Designing a nanobody against the Victivallis ribosome silencing factor

The surface covered by the modelled binder spans strands, helices and loops of the ribosome silencing factor from Victivallis, and mixes aromatic, aliphatic and polar side chains. The binder is a 118-residue nanobody (VHH), whose binding loops are called CDR1, CDR2 and CDR3.

Target sequence: MENMTEKKKISSAELADFCAACALEKKAENVLKIHVGPASSIADWFVISTANSEPQLRALVSFTERELREKFQLRPLSQTGESVSGWMVLDFGNVIVHFMTPETRDRYNLEGLWGEKPAEEALHKLAGNRA

Starting nanobody: QVQLVESGGGLVQAGGSLRLSCVVSGSISGLTILGWYRQAPGKQRELVAAISSGGRTNYVDSVKGRFTISKDNAKKTVYLQMNSLKPEDTADYFCNLVDLAHPDDDVWGQGTQVTVSS

Predicted complex (target, then binder):
């Protein structure tokens, strides 16, 4: 898997921190960074946040994509999911960013299956220094 | 196309055991969650147990210590071992698969009925 960070070098941990910061700036809830990279994982980090409406999901995706493009000249490898489903994903290779409605987030419990602790509201403040 | 086929449900006396199986057909790769959900008459469907592709598990409190989710990657099968069954475990049990790279394409099986008699 190729990371498109060549022009501006950014580690996967720094990328995850920046994605979490974008979610917080657009008032997403329960922003969480999870280190998921056991052997041969496709990704190193999940960044998970909660949006309370379809328009907020779309705004989070658009804002995050634009900020990464403008600041780091990074574009996602793919964007999947639909706002009507309550789950949208930006795949940056080593970092996968999940935006979910509360219902979808509770159903799939990504933090319980991949993370240590759910609902770290201060994740933005902590994330880059603990990777 | 990914498909899920459950089996192993049936009628069992309280205190007994059943093992449910969910066979995954089709091509999957990447990070996934396989889970068992149940729905009792008149109730909402609820998570029972889940297992990530990395092997970590999660359970609802009411089944901890009695139920075990496991997988066999070679057989593309997820199991739910249900021990010490109680009448309140009576429900339709459904297998679910989510591919985290394509979350809008989650898959459900058709379900298998578990009935626990007193």
């Amino acid at each position: 898997m190729e990371n498109m960070t060549e022009k501006k070098k950014i580690s996967s941990a720094e990328l995850a921190d920046f994605c979490a910061a974008c979610a917080l700036e657009k008032k997403a809830e329960n922003v969480l960074k999870i280190h998921v990279g056991p052997a041969s994982s496709i990704a190193d980090w999940f960044v998970i946040s909660t949006a309370n409406s379809e328009p907020q999901l779309r705004a989070l995706v658009s804002f995050t994509e634009r900020e990464l493009r403008e600041k780091f000249q990074l574009r996602p490898l793919s964007q999947t999911g639909e706002s009507v489903s309550g789950w949208m994903v930006l795949d940056f290779g080593n970092v996968i960013v999940h935006f979910m409605t509360p219902e979808t987030r509770d159903r799939y419990n990504l933090e319980g299956l991949w993370g240590e602790k759910p609902a770290e509201e201060a994740l933005h403040k902590l994330a880059g220094n603990r990777a | 196309q990914v498909q899920l086929v459950e089996s192993g449900g049936g009628l069992v006396q309280a205190g007994g055991s059943l093992r449910l199986s969910c066979v995954v057909s089709g091509s999957i790769s990447g990070l996934t969650i396989l889970g068992w959900y149940r729905q009792a008459p008149g109730k909402q469907r609820e998570l029972v147990a889940a297992i990530s592709s990395g092997g970590r598990t999660n359970y609802v409190d009411s089944v901890k210590g009695r139920f075990t989710i496991s997988k066999d990657n070679a057989k593309k099968t997820v199991y739910l071992q249900m021990n010490s069954l109680k009448p309140e475990d009576t429900a339709d049990y459904f297998c679910n698969l989510v591919d985290l790279a394509h979350p809008d394409d989650d898959v459900w099986g058709q379900g298998t009925q578990v009935t626990v008699s007193s």

All structures and outcomes here are computed predictions, not measurements. Residues are numbered sequentially along each chain, without an antibody numbering scheme. Each mutant is made from, and compared with, the current lead, meaning the best design so far.

Mutant 1. Q: Is predicted binding to the target lower or higher after p.Gly30Val and p.Val98Lys? A: Lower. The swaps put a branched side chain in CDR1 and a positive charge in CDR3. Neither this mutant nor the starting design can be placed reliably on the target, so contacts cannot explain the result. The starting design remains the current lead.

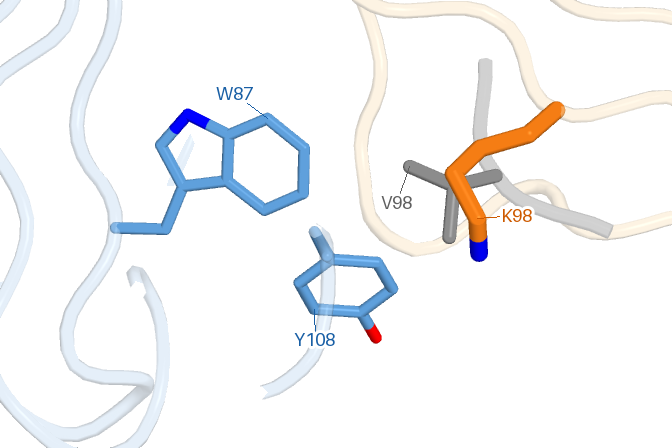
The p.Val98Lys swap near target Trp87 and Tyr108, with the old side chain in gray, the new one in orange and target residues in blue. In every panel, a dashed line is a polar contact in that particular model; the text counts only contacts that most of the models share.

Mutant 2. Q: Can you tell whether p.Gly54Asp with p.Leu100Val improves or worsens predicted binding? A: Improves it greatly. The nanobody now settles into a credible position. In CDR2, Asp54 hydrogen-bonds to target Trp114, while Val100 in CDR3 nestles against target Phe46, Trp87 and His98. A compact hydrophobic side chain plausibly suits those rings, although the gain cannot be assigned to either swap alone. Both are carried forward.

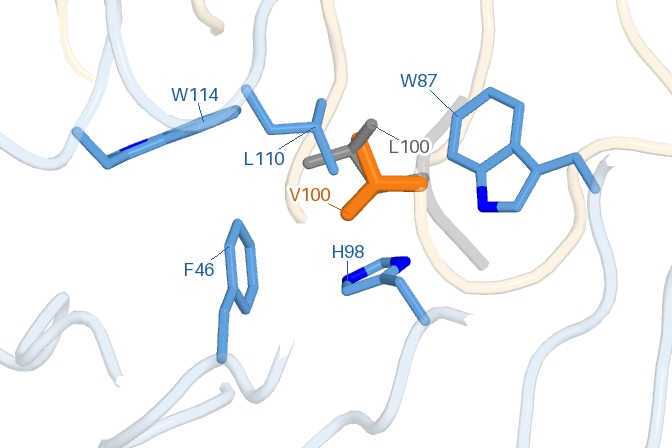
The p.Leu100Val swap among target Phe46, Trp87, His98, Leu110 and Trp114.

Mutant 3. Q: How would you categorise p.Arg56Gly: predicted to enhance affinity, reduce it or leave it unchanged? A: Affinity-enhancing, in the model. Arg56 in CDR2 lies against target Leu113 and Trp114, whereas glycine only grazes that leucine. Elsewhere, binder Asn58 trades contact with target Gly112 for a hydrogen bond to target Asn109, and binder Ile33 meets target Tyr108. Binder Tyr37 loses a hydrogen bond and binder Ala50 a packing contact. Removing the long, charged side chain may let its neighbours sit more favorably. This mutant becomes the current lead.

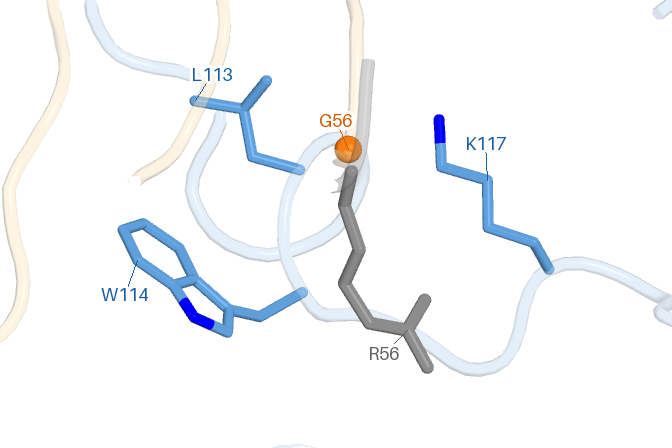
The p.Arg56Gly swap beside target Leu113, Trp114 and Lys117.

Mutant 4. Q: Is computed binding lower or higher after p.Gly56Tyr and p.Asn58Ala? A: Much lower. Binder Tyr56 reaches target Ala39, Leu113 and Trp114, but Ala58 cannot make asparagine's hydrogen bond to target Asn109 and keeps only the contact with target Leu113. The lost bond, the renewed bulk at position 56, or both may outweigh the added packing. Both swaps are dropped.

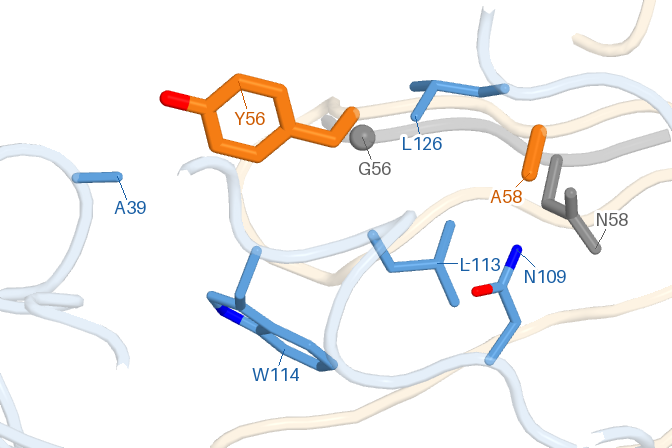
The p.Gly56Tyr and p.Asn58Ala swaps with target Ala39, Asn109, Leu113 and Trp114.

Mutant 5. Q: Does p.Leu31Thr improve or worsen modelled binding? A: Worsens it. Leu31 in CDR1 touches target Ile42, Phe46 and Trp114. Threonine keeps the two aromatic partners but loses the isoleucine, suggesting that a shorter, more polar side chain fills this hydrophobic patch less well. Leucine stays.

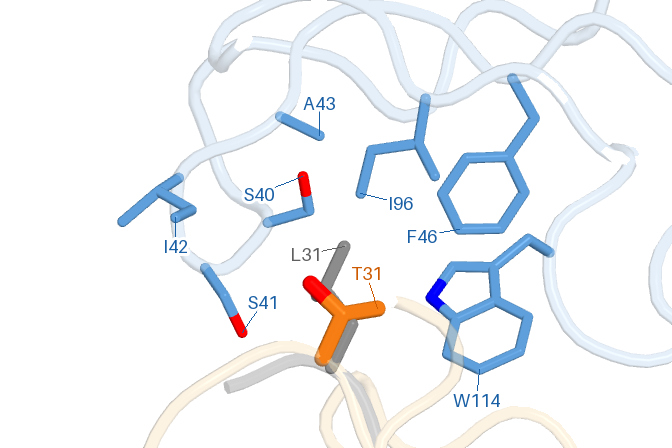
The p.Leu31Thr swap near target Ile42, Phe46, Ile96 and Trp114.

Mutant 6. Q: Is p.Ser52Asn predicted to be affinity-enhancing, affinity-reducing or affinity-neutral? A: Affinity-neutral, as modelled. Ser52 in CDR2 rests against target Trp114. Asparagine keeps that contact, and also touches target Leu113 and hydrogen-bonds to its backbone. However, binder Asp54 and Asn58 lose packing against target Trp114 and Asn109, respectively, so gains and losses may cancel. The current lead is unchanged.

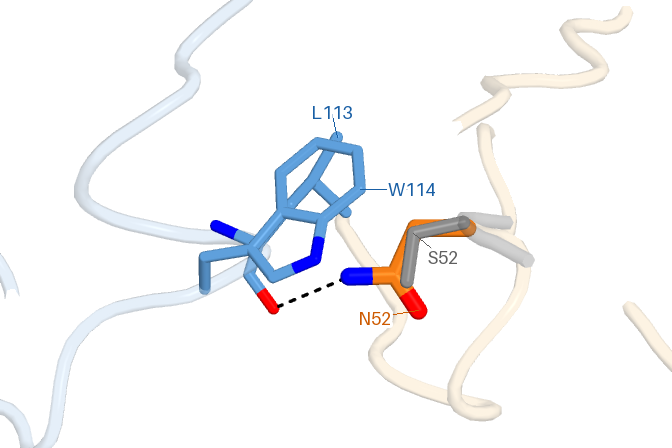
The p.Ser52Asn swap beside target Leu113 and Trp114.

Mutant 7. Q: Is expected binding lower or higher after p.Asp54Gln and p.Asp104Thr? A: Neither; essentially the same. Binder position 54 exchanges its hydrogen bond to target Trp114 for one to the backbone of target Ala39, and binder Ser52 gains a backbone partner in target Leu113. In CDR3, Thr104 keeps contact with target Gly81 and removes a negative charge close to target Glu82. These changes look helpful, so the contacts do not readily explain the flat result. Neither swap is kept.

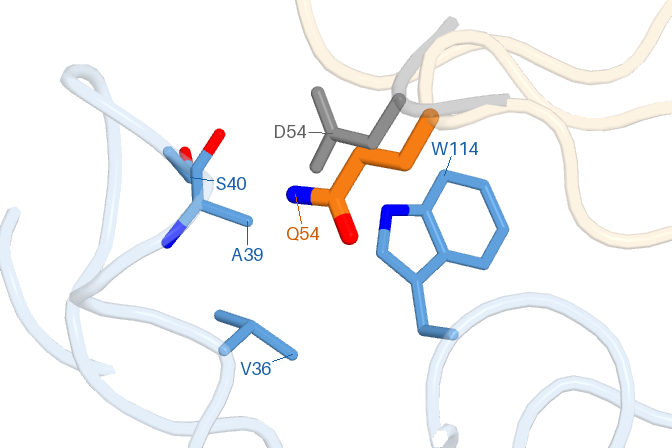
The p.Asp54Gln swap with target Val36, Ala39, Ser40 and Trp114.

Mutant 8. Q: Can you tell whether p.Leu31Ile improves or worsens predicted binding? A: Neither; it looks neutral. Like leucine, isoleucine reaches target Ile42, Phe46 and Trp114. Taken with the threonine result, this suggests that size and hydrophobicity matter more here than where the side chain branches. The current lead retains Leu31.

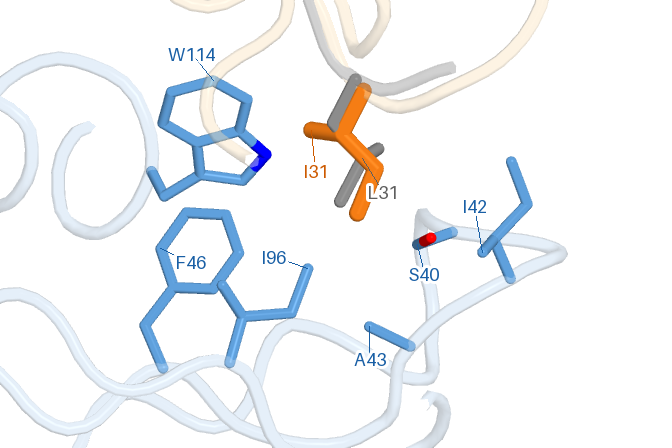
The p.Leu31Ile swap near target Ile42, Phe46, Ile96 and Trp114.

Mutant 9. Q: How would you categorise the predicted effect of p.Ser52Tyr with p.Asp54Val on affinity: enhancing, reducing or neutral? A: Strongly reducing. Binder position 52 loses target Trp114, instead touching target Leu113 and hydrogen-bonding to the backbone of target Tyr108. Binder Val54 lies against target Ala39 and Trp114 without aspartate's hydrogen bond. The nanobody shifts: its Ile33 leaves target Leu113 and Trp114, and its Asn58 loses the bond to target Asn109. Tyrosine's bulk could drive this movement, but the swaps are not tested separately. Both are discarded.

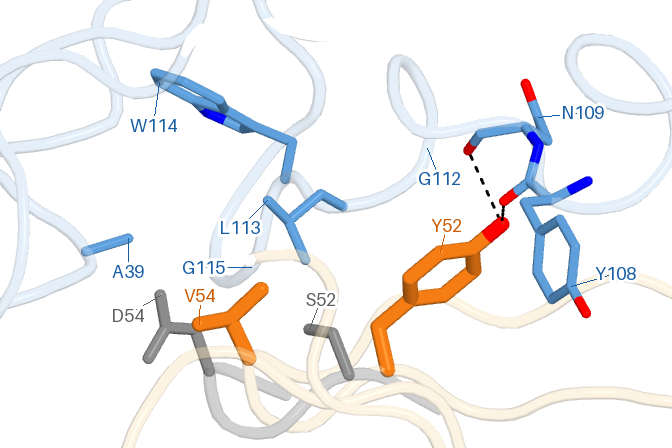
The p.Ser52Tyr and p.Asp54Val swaps with target Ala39, Tyr108, Asn109, Leu113 and Trp114.

Mutant 10. Q: Is modelled binding lower or higher after p.Ser53Asp and p.Thr57Ser? A: Lower. Ser53 in CDR2 only brushes target Trp114. Asp53 hydrogen-bonds to it, but binder Asp54 loses both its bond and its packing there, so the adjacent carboxylates may compete for one partner. Binder position 57 stays at the fringe, near target Leu113. Neither swap can be blamed alone, and neither is kept.

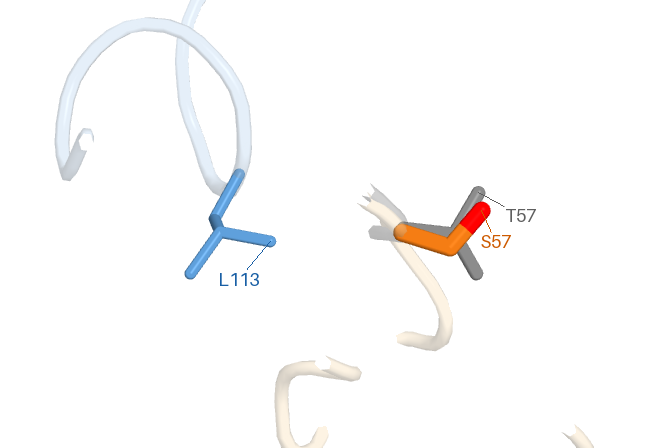
The p.Thr57Ser swap beside target Leu113.

Mutant 11. Q: Do p.Asp54Ala and p.Ala101Arg together improve or worsen computed binding? A: They improve it. In CDR3, Ala101 offers just a backbone hydrogen bond to target Thr80. Arginine preserves it, forms a salt bridge with target Asp91, lies against target Ile96 and hydrogen-bonds to the backbones of target Ile42 and Gly93. Binder Ala54 still touches target Trp114, without a hydrogen bond, while binder Ser52 gains one to the backbone of target Leu113. Arginine's reach and charge offer a plausible explanation, though its share is not isolated. Both swaps enter the current lead.

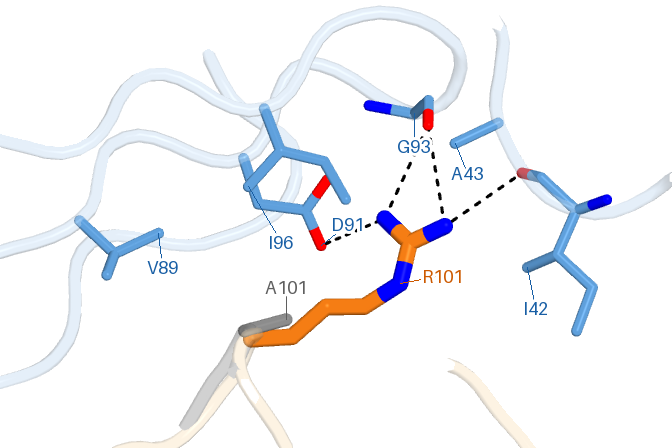
The p.Ala101Arg swap with target Ile42, Asp91, Gly93 and Ile96.

Mutant 12. Q: Is the pair p.Thr32Ser and p.Asp104Leu expected to be affinity-enhancing, affinity-reducing or affinity-neutral? A: Affinity-neutral, by prediction. Either side chain at CDR1 position 32 scarcely reaches target Trp114. Binder Leu104 rests against target Gly81 and Glu82 and removes the pairing of like charges, which apparently costs little in the first place. The current lead stands.

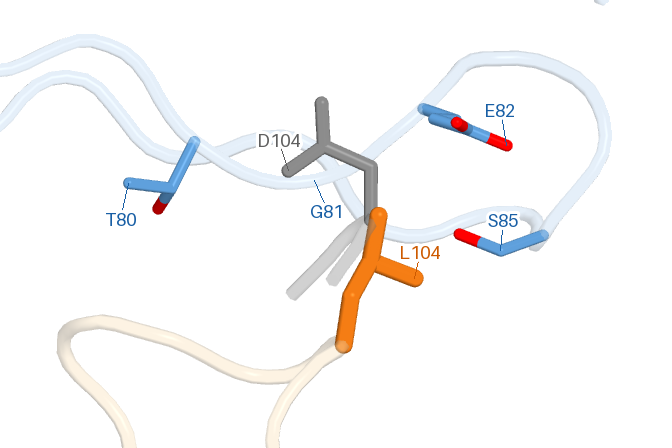
The p.Asp104Leu swap near target Thr80, Gly81, Glu82 and Ser85.

Mutant 13. Q: Is predicted binding lower or higher after p.Ile33Arg? A: Lower. Ile33 in CDR1 sits against target Leu113 and Trp114. Arginine keeps both, adds target Tyr108 and hydrogen-bonds to the backbone of target Arg107, while binder Asn58 loses packing against target Asn109. Placing a charge among hydrophobic side chains may cost more than the new contacts return. Isoleucine stays.

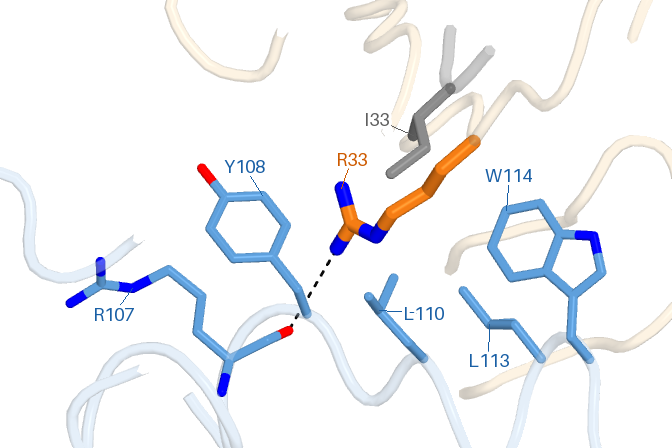
The p.Ile33Arg swap among target Arg107, Tyr108, Leu110, Leu113 and Trp114.

Mutant 14. Q: Can you tell whether p.Ser52Glu improves or worsens modelled binding? A: Worsens it. Glutamate still touches target Leu113 and Trp114 but loses serine's hydrogen bond to the leucine backbone. Binder Ala54 also parts from target Trp114, although binder Asn58 gains contact with target Leu113. Unlike serine and asparagine, a charged glutamate side chain cannot donate a hydrogen bond, which may account for the decline. The swap is dropped.

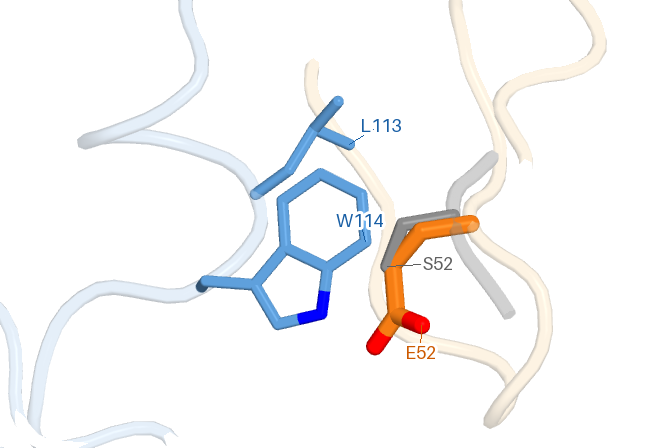
The p.Ser52Glu swap beside target Leu113 and Trp114.

Mutant 15. Q: How would you categorise the computed effect of p.Ala54Ile on affinity: enhancing, reducing or neutral? A: Neutral. Isoleucine keeps alanine's contact with target Trp114 and adds target Ala39, while binder Val98 loses contact with target Trp87. The position seems to tolerate extra hydrophobic bulk without rewarding it. The current lead keeps Ala54.

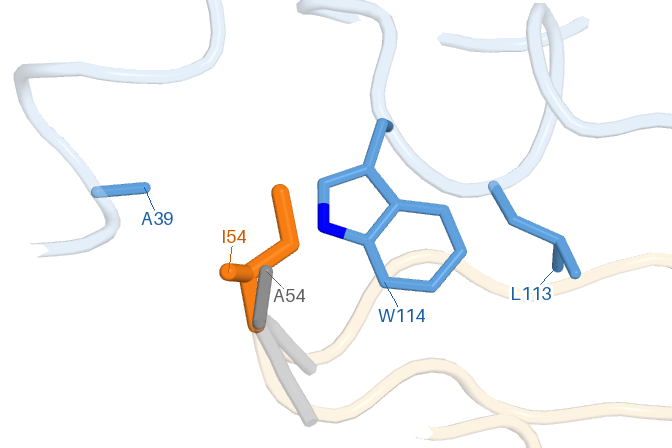
The p.Ala54Ile swap with target Ala39, Leu113 and Trp114.

Mutant 16. Q: Is expected binding lower or higher after p.Asp104Ala? A: Neither; essentially the same. Binder Asp104 touches target Gly81 with its charge near target Glu82, whereas alanine simply touches the glutamate. This single swap agrees with the mutants carrying threonine or leucine here: removing the charge brings no evident benefit. Aspartate is retained.

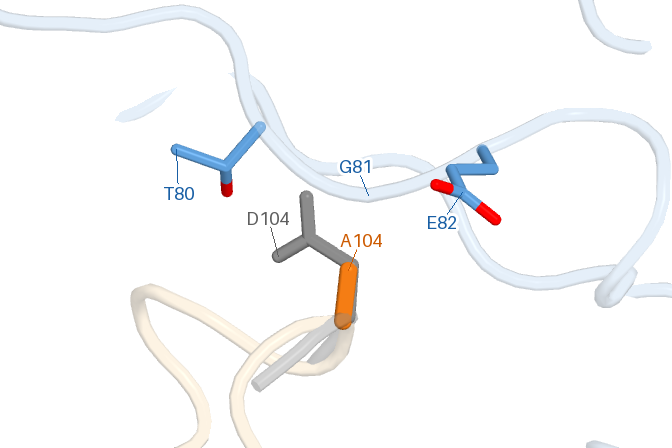
The p.Asp104Ala swap near target Thr80, Gly81 and Glu82.

The best design overall is mutant 11, which differs from the start by p.Gly54Ala, p.Arg56Gly, p.Leu100Val and p.Ala101Arg. Its interface is modelled with confidence, and its predicted binding is far better than that of the starting nanobody.

Final nanobody: QVQLVESGGGLVQAGGSLRLSCVVSGSISGLTILGWYRQAPGKQRELVAAISSAGGTNYVDSVKGRFTISKDNAKKTVYLQMNSLKPEDTADYFCNLVDVRHPDDDVWGQGTQVTVSS

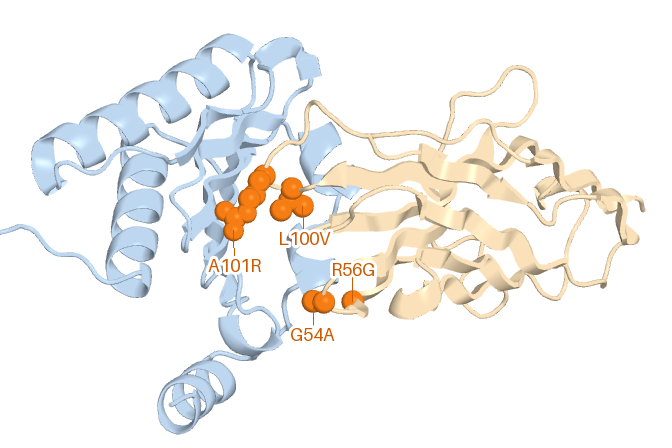
The whole final complex, with the target in pale blue, the binder in pale orange and side chains that differ from the start as orange spheres.

For this target, the predictions favor hydrophobic packing supported by well-placed polar contacts. CDR1 suits leucine or isoleucine at position 31, against target Phe46 and Trp114, and isoleucine at 33, against target Leu113 and Trp114. In CDR3, the favored design sets a compact Val100 among target Phe46, Trp87, His98 and Trp114, and a long, positive Arg101 beside target Asp91, though each arrives with a second swap. Binder Val98 and Pro103 add packing around target Trp87.

In CDR2, the predictions favor a small hydrogen-bond donor at 52, glycine at 56 and an Asn58 that bonds to target Asn109. Binder positions 54 and 104 accept varied side chains. The modelled results argue against threonine at binder position 31, arginine at 33 and glutamate at 52, and most strongly against the pairs Tyr52 with Val54 and Tyr56 with Ala58.